# Antibody Fv Variants Against CD209 Antigen-Like Protein C

The target is CD209 antigen-like protein C from Cyprinoidei, possibly one domain of it.

Target sequence: MNWSDSRKYCRDRGADLVTIKNIDKQKFISSFVKEIVWIGLSDIENEGKMKWVDESSPKQEFWAGGEPSNTGGNEDCVELIPSYDILKNWNNISCSVKKRGICEK

Starting antibody, heavy-chain then light-chain: VH: EVKLDETGGGLVQPGRPMKLSCVASGFDFDDSWMNWVRQSPEKGLEWVAQIDNKNYNYETYYSDSVKGRFTISRDDSKSSVYLQMNNLRAEDMGIYYCTSNLSSRSYWGQGTLVTVSA VL: DVVMTQTPLSLPVSLGDQASISCRSSQSSLNNPYFKFLHWYLQKPGQSPKLLIYKVSNRASGVPDRFSGSGSGTDFTLKISRVEAEDLGVYFCSQYFKDVYTFGGGTKLEIK

Computed backbone of the complex, before any changes:
């Protein structure tokens, strides 16, 4: 599923894509997932300005080295890569890429 | 306009120290991951060191070939990155580039030449 | 340690030809993240390297659309659809994994 479909899947089940706002939750999610997953962060509403699905701005961030990128003017969504360093494993990529998302109530 | 200006290269004898400096402008230095990369005819491009930005507590990382001898540091108030090189060897010879991010927003300086010769 | 192998080492072309350069990572893990953080740089004669393609297939700002990147797993390709004189130089791939960067050995694109 792309990011929007992943979000819809979560919302259809009374949840939304996961938000990660502190180190403890980042460590938990990173150890929990076994594959690259969507998280609830994107710049869909305002290019270059990342927002969580609950409309809050990120404060603590866990980007892979050198990220985020400026992807060709397209909307960017954030994936978590569990094989990377647990505190440096976010990557922004086209929202149209298909992968699983992590839901949270 | 993005600029990265390396200085401090030159001729040095084996076993001696040298310090490189890099002054950056034209991009958000404070939120950038800063690196040194060197280039030699024998080895091509070789990553040397990275220093994380403030949000990652300025953690430092080194290639195995320089661990224990080189120290990367930065001064955000001067938009500057430094490389302290101790116990220089012939294999350290080359052009040293200051780079930002080494990924999607990679910027490179023009380089400063380090020559190690007796 | 990860090794990036580029082929060919030298690529002679005529202007207007299509060119293709390969980069292979020695890391064989099925969870290999290198298909995400594989980048291409062009170093023109007398210049420092400049970013050309980032994250496999995304062109850097100002890079013409005759450049394209593709690949997955451990095998990646840079293609130039119609080589121009300004494209001559040495092409490097690079990868990032857990705060370590590795460069390929380079491919020199030159006139026949």
């Amino acid at each position: 599923m792309n990011w929007s479909d992943s979000r819809k899947y979560c919302r259809d089940r009374g949840a939304d894509l996961v938000t990660i706002k502190n180190i403890d939750k980042q460590k938990f999610i990173s150890s929990f997932v076994k594959e690259i997953v969507w998280i609830g962060l994107s710049d869909i509403e305002n290019e270059g300005k990342m927002k969580w699905v609950d409309e809050s701005s990120p404060k603590q961030e866990f980007w892979a080295g050198g990220e985020p990128s400026n992807t060709g003017g397209n909307e960017d969504c954030v994936e978590l890569i569990p094989s990377y360093d647990i505190l440096k494993n976010w990557n922004n990529i086209s929202c149209s890429v298909k992968k699983r998302g992590i839901c949270e109530k | 306009e993005v600029k990265l200006d390396e200085t401090g290269g030159g001729l040095v004898q084996p076993g001696r120290p040298m310090k490189l400096s890099c002054v950056a402008s034209g991009f958000d230095f404070d939120d950038s991951w800063m690196n040194w990369v060197r280039q030699s005819p024998e080895k091509g491009l070789e990553w040397v060191a990275q220093i994380d930005n403030k949000n990652y507590n300025y953690e430092t990382y080194y290639s195995d070939s320089v661990k224990g001898r080189f120290t990367i540091s930065r001064d955000d108030s001067k938009s500057s990155v430094y490389l302290q090189m101790n116990n220089l060897r012939a294999e350290d010879m080359g052009i040293y580039y200051c780079t930002s991010n080494l990924s999607s927003r990679s910027y490179w300086g023009q380089g400063t030449l380090v020559t190690v010769s007796a | 340690d990860v090794v990036m192998t580029q082929t060919p080492l030298s690529l002679p072309v005529s202007l207007g030809d299509q060119a293709s350069i390969s980069c292979r990572s020695s890391q064989s893990s099925l969870n290999n993240p290198y298909f995400k953080f594989l980048h291409w740089y062009l170093q023109k004669p007398g210049q420092s390297p400049k970013l050309l393609i980032y994250k496999v297939s995304n062109r850097a700002s100002g890079v013409p659309d005759r450049f394209s990147g593709s690949g997955s797993g451990t095998d990646f390709t840079l293609k130039i659809s119609r080589v121009e004189a300004e494209d001559l130089g040495v092409y490097f791939c690079s990868q990032y994994f857990k705060d370590v960067y590795t460069f390929g050995g380079g491919t020199k694109l030159e006139i026949k």

Every structure and binding effect described here is a computed prediction; none has been measured in a laboratory.

## 1. Light-chain Phe35→Tyr, Phe37→Thr and Tyr96→Asp

Residues are numbered sequentially along each chain. In the starting antibody, the first current lead, light-chain Phe37 (CDR-L1) packs against target Ala64, Glu67, Ile81, Tyr84 and Asn91. Light-chain Tyr96 (CDR-L3) packs on target Gly65 and Tyr84 and hydrogen-bonds to the backbone of Gly65, while its own backbone bonds to Tyr84. Light-chain Phe35 has no steady target contact.

The triple variant's predicted grip on the target is far looser than before, so the current lead stays. The model places none of the new side chains with confidence. Two aromatic rings leave the contact surface, which probably contributes, but the three substitutions cannot be separated.

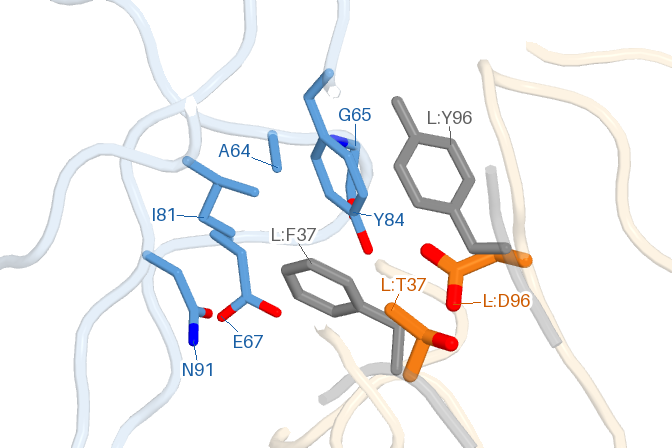
Light-chain Phe37→Thr and Tyr96→Asp near target Ala64, Gly65, Glu67, Ile81, Tyr84 and Asn91, with the old side chains in gray, the new in orange and the target in blue. In every panel, a dashed line is a polar contact in that particular model; the text goes by what most predictions agree on, which may be fewer bonds.

## 2. Light-chain Phe37→Tyr, Val56→Asp and Asp99→Asn

Phe37 holds the packing position described above. Light-chain Val56 (CDR-L2) makes no steady contact. Light-chain Asp99 (CDR-L3) forms a salt bridge with target Lys88 but also lies close to target Asp85, which carries the same charge.

Next to the current lead, this variant is predicted to bind the target far worse, and it is not carried forward. No reliable new contacts can be read. Asparagine cannot replace the charge that pairs with Lys88, a possible factor among three simultaneous changes.

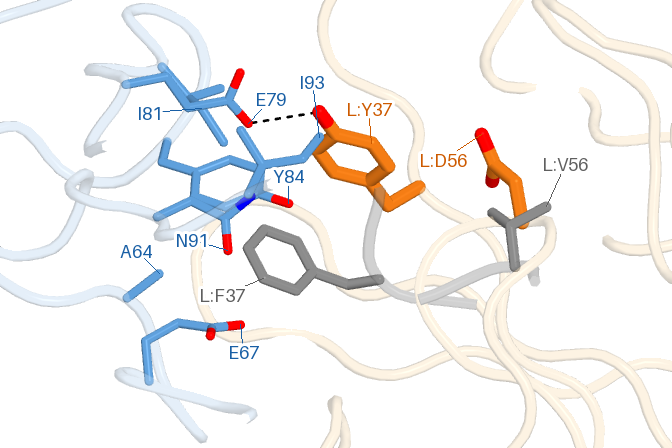
Light-chain Phe37→Tyr and Val56→Asp, with target Ala64, Glu67, Glu79, Ile81, Tyr84, Asn91 and Ile93 drawn.

## 3. Heavy-chain Arg105→Ser and light-chain Asp99→Ala

Heavy-chain Arg105 (CDR-H3) hydrogen-bonds to the backbone of target Pro68. Asp99 again supplies the salt bridge to target Lys88.

With this pair, predicted binding weakens sharply, and the current lead is unchanged. The new side chains have no dependable placement. Alanine offers Lys88 neither a charge nor a polar group, which may matter, though the serine at 105 could equally be responsible.

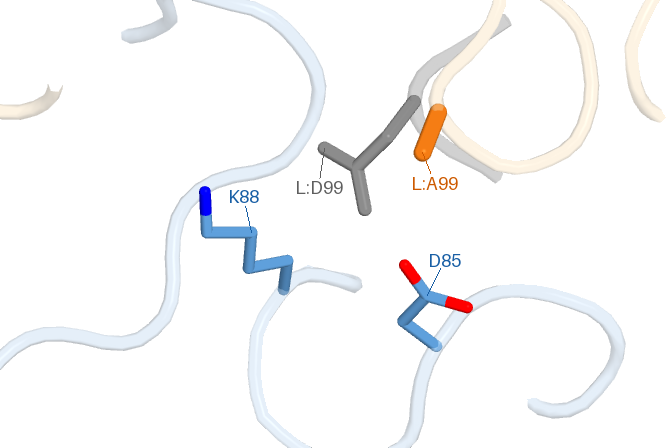
Light-chain Asp99→Ala beside target Asp85 and Lys88.

## 4. Heavy-chain Arg105→Lys, light-chain Asn31→Leu and Phe37→Tyr

Arg105 bonds to the Pro68 backbone and Phe37 packs into its group of target residues. Light-chain Asn31 (CDR-L1) has no steady target contact.

An antibody engineered with these three substitutions is expected to be a far looser partner for the target, so the current lead remains. The modelled position of the altered residues is too uncertain to interpret. Tyrosine's added polar group may suit the Phe37 site poorly, but this variant does not isolate it.

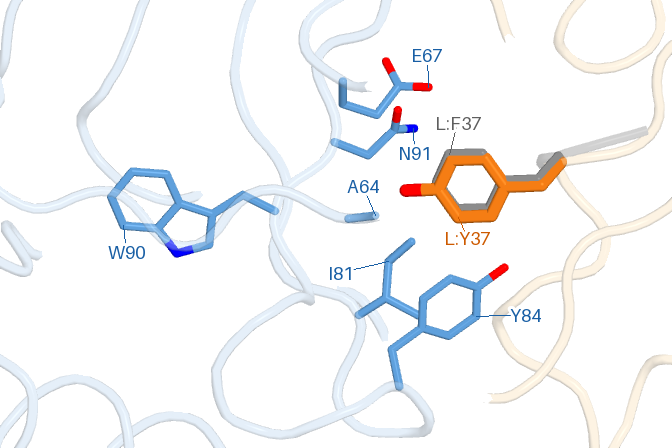
Light-chain Phe37→Tyr laid onto the earlier design's pose, near target Ala64, Glu67, Ile81, Tyr84, Trp90 and Asn91.

## 5. Heavy-chain Asn101→Ser, Arg105→Tyr and light-chain Tyr96→Leu

Heavy-chain Asn101 (CDR-H3) only grazes target Gly66. Arg105 reaches the Pro68 backbone, and Tyr96 contacts target Gly65 and Tyr84.

The variant's grip is predicted to be far looser than before, and the current lead is kept. Its new contacts cannot be resolved. Leucine lacks both the ring and the polar group of Tyr96, a plausible part of the loss, with the heavy-chain changes also in play.

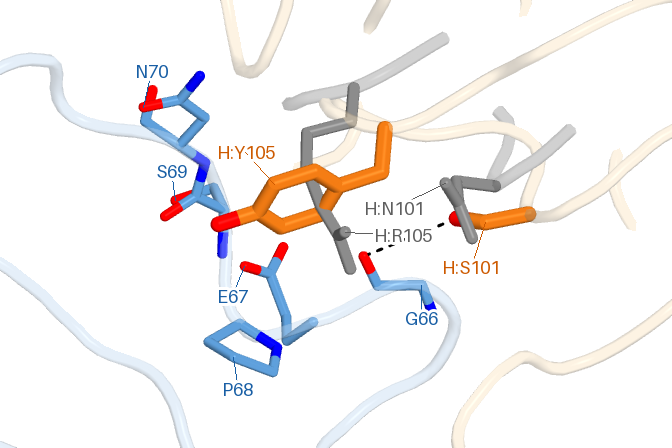
Heavy-chain Arg105→Tyr and Asn101→Ser near target Gly66, Glu67, Pro68, Ser69 and Asn70.

## 6. Heavy-chain Ser103→Arg, Arg105→Lys and light-chain Phe37→Tyr

Heavy-chain Ser103 (CDR-H3) lightly meets target Gly65, Gly66 and Glu67. Arg105 and Phe37 keep their roles from the starting antibody.

Compared with the current lead, this variant is computed to bind far worse, and it is set aside. The model does not settle on a trustworthy arrangement. Arginine is much larger than serine and may crowd the loop, but the result cannot be assigned to any one substitution.

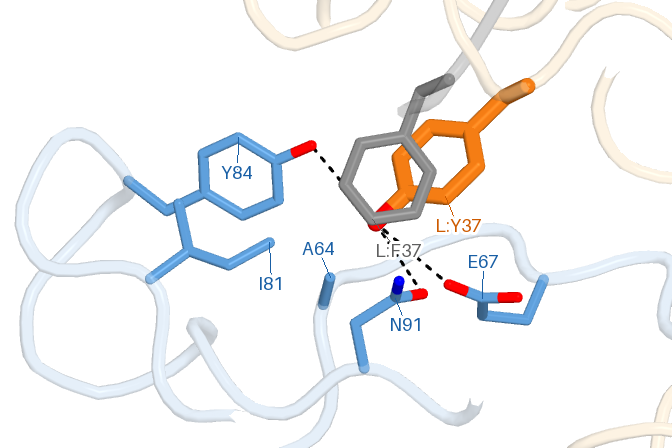
Light-chain Phe37→Tyr with target Ala64, Glu67, Ile81, Tyr84 and Asn91.

## 7. Light-chain Ser29→Asp

Light-chain Ser29 (CDR-L1) has no steady contact with the target.

With Ser29→Asp, binding is predicted to weaken plainly, though not drastically, and the current lead stands. Asp29 makes no steady contact either. Elsewhere, the Tyr96 backbone bond to target Tyr84 disappears, as does the packing of light-chain Phe97 and Lys98 on that residue. The contacts do not show how position 29 causes this.

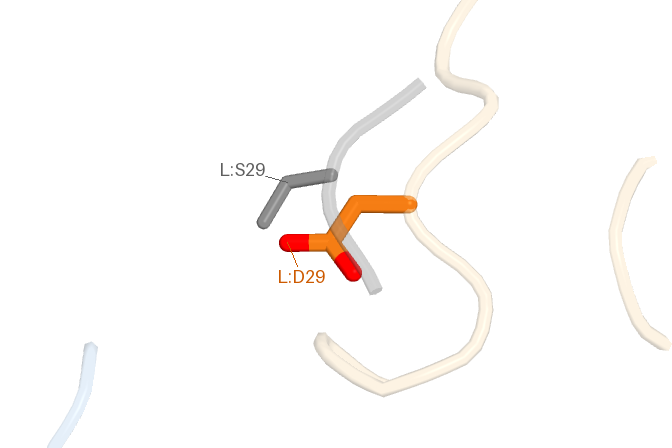
Light-chain Ser29→Asp, with no target residue close enough to be drawn.

## 8. Light-chain Tyr96→Lys

Tyr96 packs on target Gly65 and Tyr84 and bonds to the Gly65 backbone. Here it changes alone.

If Tyr96→Lys is engineered into this antibody, the target is expected to find it a far looser partner; the current lead holds. Lys96 has no confidently modelled position. Lysine brings a charge but no aromatic ring, which likely suits the surface around Tyr84 less well.

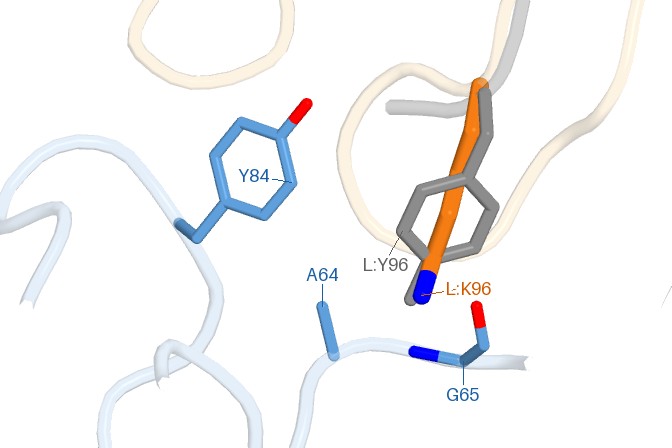
Light-chain Tyr96→Lys laid onto the earlier design's pose, near target Ala64, Gly65 and Tyr84.

## 9. Light-chain Lys55→His

Light-chain Lys55 (CDR-L2) forms a salt bridge with target Glu67. It also hydrogen-bonds to target Ser69, Asn91 and Asn92, including the backbone of Asn92.

The Lys55→His variant's predicted grip is far looser than before, leaving the current lead in place. Where the histidine settles is unclear. It is shorter than lysine and mostly uncharged at neutral pH, so it probably cannot sustain the same set of polar contacts.

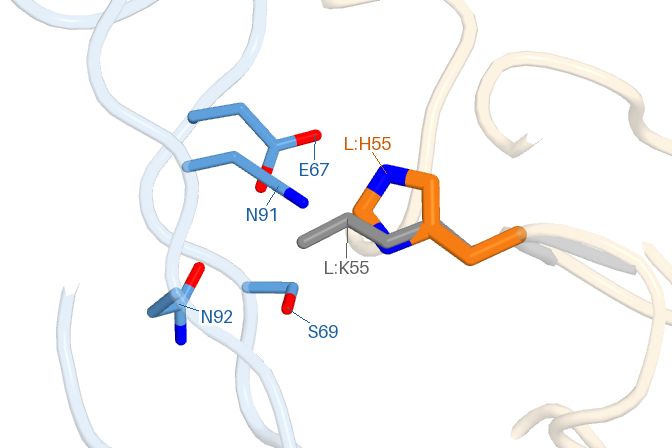
Light-chain Lys55→His laid onto the earlier design's pose, near target Glu67, Ser69, Asn91 and Asn92.

## 10. Light-chain Asp99→Ser

Asp99 pairs with target Lys88 while sitting near the like-charged target Asp85. This time it is the only substitution.

Next to the current lead, the Asp99→Ser variant is predicted to bind the target better, and it becomes the new current lead. Ser99 hydrogen-bonds to both Asp85 and Lys88. The likely gain is relief from the repulsion at Asp85 while a polar link to Lys88 survives.

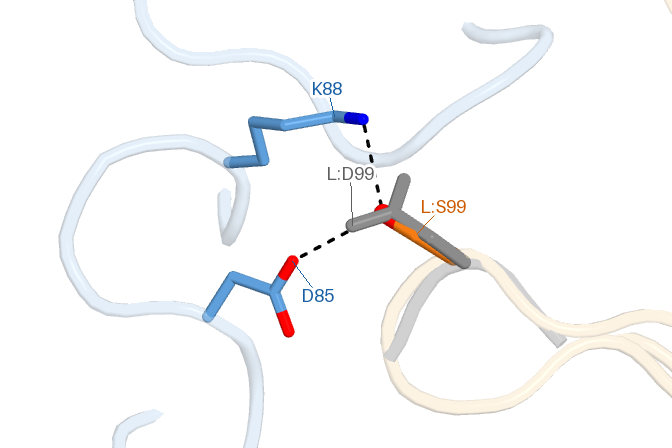
Light-chain Asp99→Ser beside target Asp85 and Lys88.

## 11. Light-chain Lys36→Tyr and Ser99→Asp

In the current lead, light-chain Lys36 (CDR-L1) packs against target Glu79 and forms a salt bridge with it. Ser99 bonds to target Asp85 and Lys88; the second substitution restores the original aspartate.

With both changes, predicted binding weakens greatly, and the current lead keeps Lys36 and Ser99. Neither new side chain is placed reliably. Tyrosine has no positive charge for Glu79, and aspartate returns a negative charge near Asp85; either could contribute.

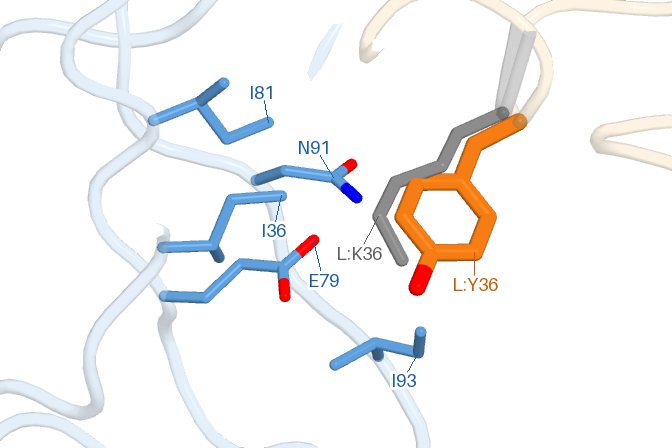
Light-chain Lys36→Tyr near target Ile36, Glu79, Ile81, Asn91 and Ile93.

## 12. Light-chain Lys36→His

Lys36, with its salt bridge to target Glu79, is now changed by itself.

If Lys36→His is built into this antibody, the target is predicted to find it a far looser partner, so the current lead is retained. His36 makes no steady target contact, and the Ser99 bond to Lys88 is also lost. The missing charge pair with Glu79 is the probable main cost.

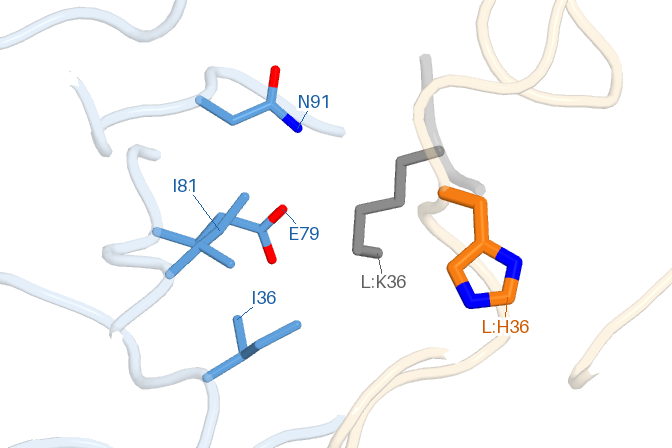
Light-chain Lys36→His with target Ile36, Glu79, Ile81 and Asn91.

## 13. Heavy-chain Trp33→Ser, Ser104→Gln and light-chain Phe37→Ile

Heavy-chain Trp33 (CDR-H1) packs on target Gly65, Gly66 and Lys88. Heavy-chain Ser104 (CDR-H3) packs on target Ser69 and bonds to the Asn70 backbone. Phe37 still packs among Ala64, Glu67, Ile81, Tyr84 and Asn91 of the target.

This variant's modelled grip is far looser than before, and the current lead does not change. No firm contacts emerge for the replacements. Two large aromatic side chains are lost together, a likely but unseparated cause.

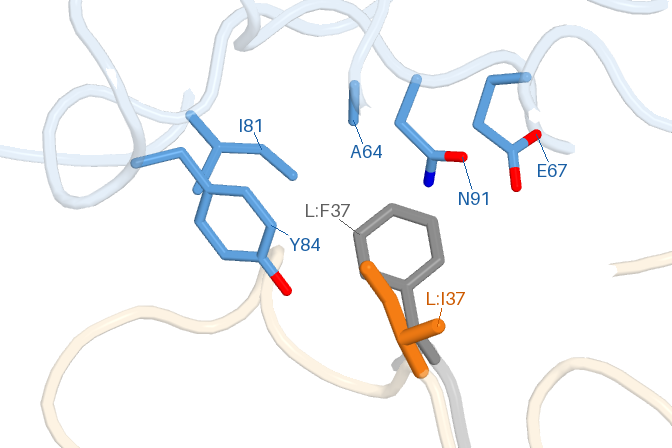
Light-chain Phe37→Ile laid onto the earlier design's pose, near target Ala64, Glu67, Ile81, Tyr84 and Asn91.

## 14. Light-chain Pro33→Gln and Phe35→Gly

Light-chain Pro33 (CDR-L1) packs on target Ile36, and Phe35 has no steady contact.

Next to the current lead, the double variant is predicted to bind better, and it takes over as the current lead. Gln33 hydrogen-bonds to Ser83 and to the backbones of Lys34 and Ser83, and packs on Ile36, Ile81, Pro82 and Ser83 of the target. Its own backbone bonds to Tyr84. Gly35 remains without steady contact, while Lys36 now packs on Ile81 rather than Glu79. Glutamine's polar side chain plausibly helps, although glycine's share is unknown.

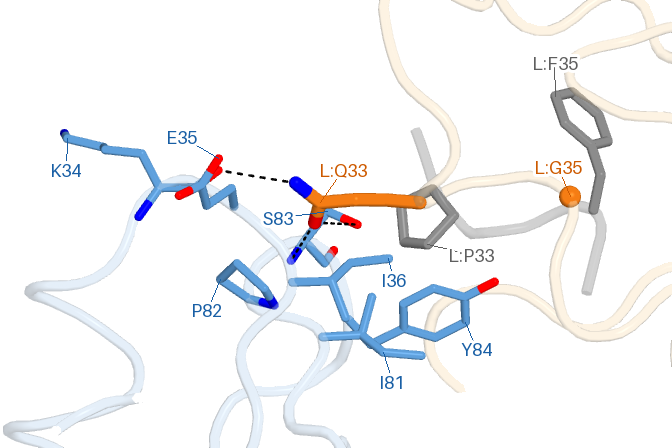
Light-chain Pro33→Gln and Phe35→Gly near target Lys34, Glu35, Ile36, Ile81, Pro82, Ser83 and Tyr84.

## 15. Heavy-chain Asn101→Leu

Asn101 has only a slight contact with target Gly66.

With Asn101→Leu, predicted binding holds about steady; the substitution is not carried forward. Leu101 has no steady contact. Nearby, heavy-chain Tyr61 gains a bond to target Lys88 and Leu102 packs on Gly66, but heavy-chain Tyr56 loses its bond to the Glu61 backbone and its packing on Phe62. Ser103 switches its bond from the Gly66 backbone to that of Gly65. These gains and losses may roughly cancel.

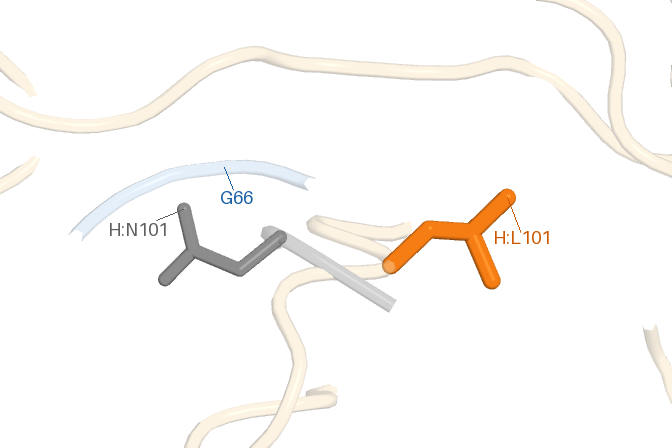
Heavy-chain Asn101→Leu beside target Gly66.

## 16. Heavy-chain Asn55→Gln, light-chain Tyr34→Ser and Tyr54→Phe

Heavy-chain Asn55 (CDR-H2) has no steady contact. Light-chain Tyr34 (CDR-L1) bonds to target Tyr84 through its backbone, and light-chain Tyr54 (framework) packs on target Ser69 and Asn70.

An antibody carrying all three is predicted to be a tighter partner for the target, and it becomes the current lead. Gln55 lightly meets target Lys59, Gln60 and Glu61, Ser34 keeps the backbone bond, and Phe54 packs on Ser69 alone. These modest shifts do not clearly explain the gain or show which substitution matters.

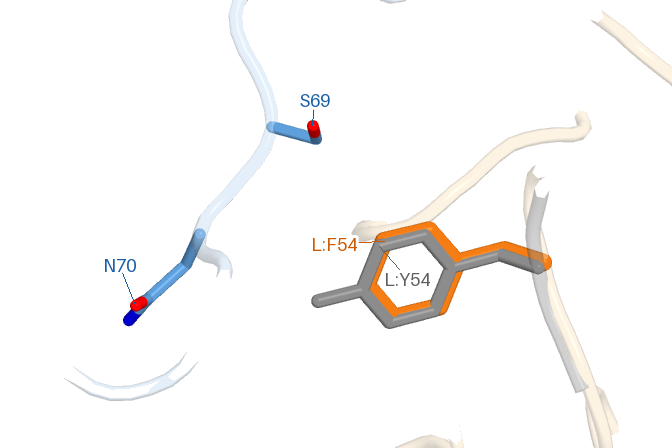
Light-chain Tyr54→Phe near target Ser69 and Asn70.

## 17. Heavy-chain Trp33→Ser and light-chain Phe54→Ser

Trp33 packs on target Gly65 and Gly66, and Phe54 packs on target Ser69.

The variant's predicted grip is far looser than before, so the current lead stays. Ser33 merely brushes Gly66, and Ser54 has no steady contact. Also gone are the Gln33 bond to the Lys34 backbone, Lys98 packing on Tyr84 and the Ser99 bond to Lys88. Serine is too small to replace either aromatic surface, the probable cause, though the two losses are not separated.

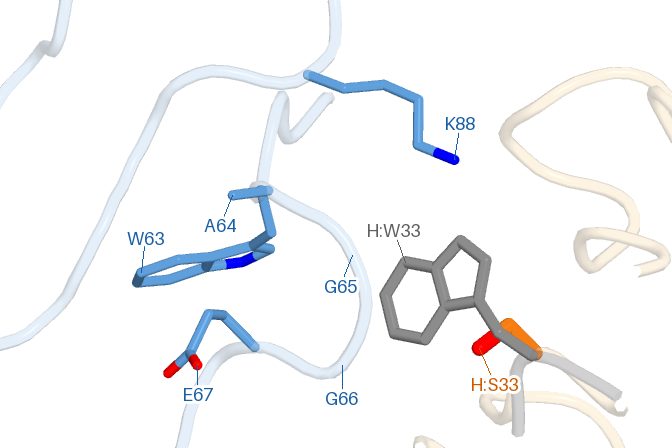
Heavy-chain Trp33→Ser near target Trp63, Ala64, Gly65, Gly66, Glu67 and Lys88.

## 18. Heavy-chain Asp52→Gln, Gln55→Arg and light-chain Phe97→Arg

Heavy-chain Asp52 (CDR-H2) forms a salt bridge with target Lys88. Gln55 lightly touches Lys59, Gln60 and Glu61, and light-chain Phe97 (CDR-L3) packs on target Ser83 and Tyr84.

Next to the current lead, this variant is predicted to bind far worse, and it is rejected. The replacements have no confident placement. Losing the negative charge opposite Lys88 probably hurts, but all three changes may contribute.

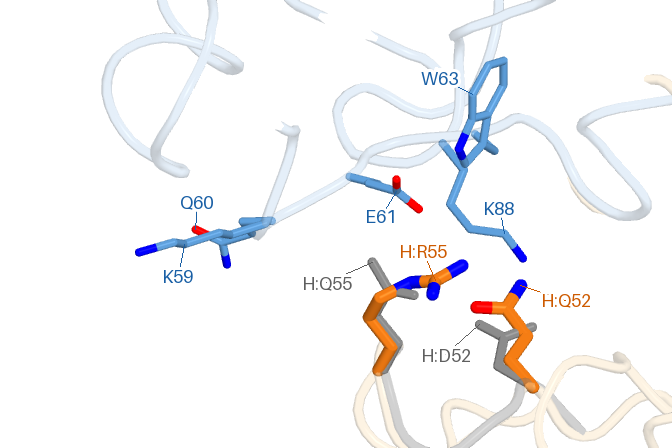
Heavy-chain Gln55→Arg and Asp52→Gln laid onto the earlier design's pose, near target Lys59, Gln60, Glu61, Trp63 and Lys88.

## The best design

The overall best is the lead from variant 16. It carries heavy-chain Gln55 and light-chain Gln33, Ser34, Gly35, Phe54 and Ser99, and is predicted to bind far better than the starting antibody.

Best design, heavy-chain then light-chain: VH: EVKLDETGGGLVQPGRPMKLSCVASGFDFDDSWMNWVRQSPEKGLEWVAQIDNKQYNYETYYSDSVKGRFTISRDDSKSSVYLQMNNLRAEDMGIYYCTSNLSSRSYWGQGTLVTVSA VL: DVVMTQTPLSLPVSLGDQASISCRSSQSSLNNQSGKFLHWYLQKPGQSPKLLIFKVSNRASGVPDRFSGSGSGTDFTLKISRVEAEDLGVYFCSQYFKSVYTFGGGTKLEIK

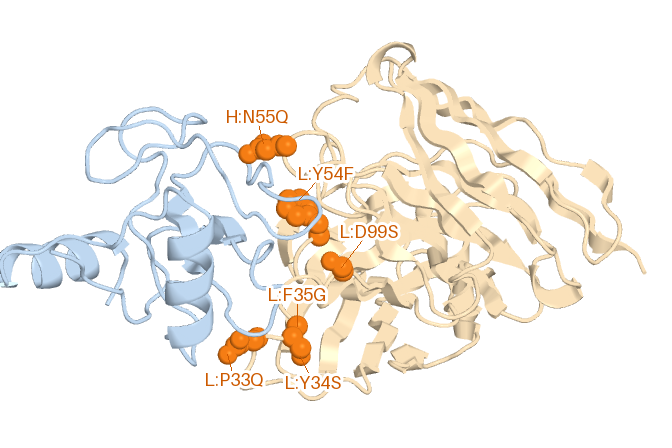
The whole final complex, with the target in pale blue, the binder in pale orange and the side chains that differ from the start shown as orange spheres.

## What this target wants from a binder

The predictions favor matching charges at three places. Light-chain Lys36 should stay positive for target Glu79, since histidine alone there is costly. Light-chain Lys55 should stay a lysine for Glu67 and its polar neighbors. Heavy-chain Asp52 appears useful against Lys88, though its replacement is tested only alongside others.

They also favor aromatic side chains against the target's Gly65, Gly66 and Tyr84 surface. Light-chain Tyr96 has the clearest support, because lysine alone there is strongly unfavorable. Light-chain Phe37 and heavy-chain Trp33 look important too, but every test of them includes other substitutions. The same doubt applies to light-chain Phe97 and heavy-chain Arg105.

Small or polar residues suit two light-chain sites. Serine at 99 is favored over aspartate, which lies near the target's like-charged Asp85. Glutamine at 33 gains a network of polar contacts, with the caveat that glycine at 35 arrives with it.

What to avoid is adding negative charge at light-chain 29, even though that residue does not touch the target, or trading the charged and aromatic anchors for side chains that cannot do the same job. Heavy-chain Asn101, by contrast, appears to tolerate leucine.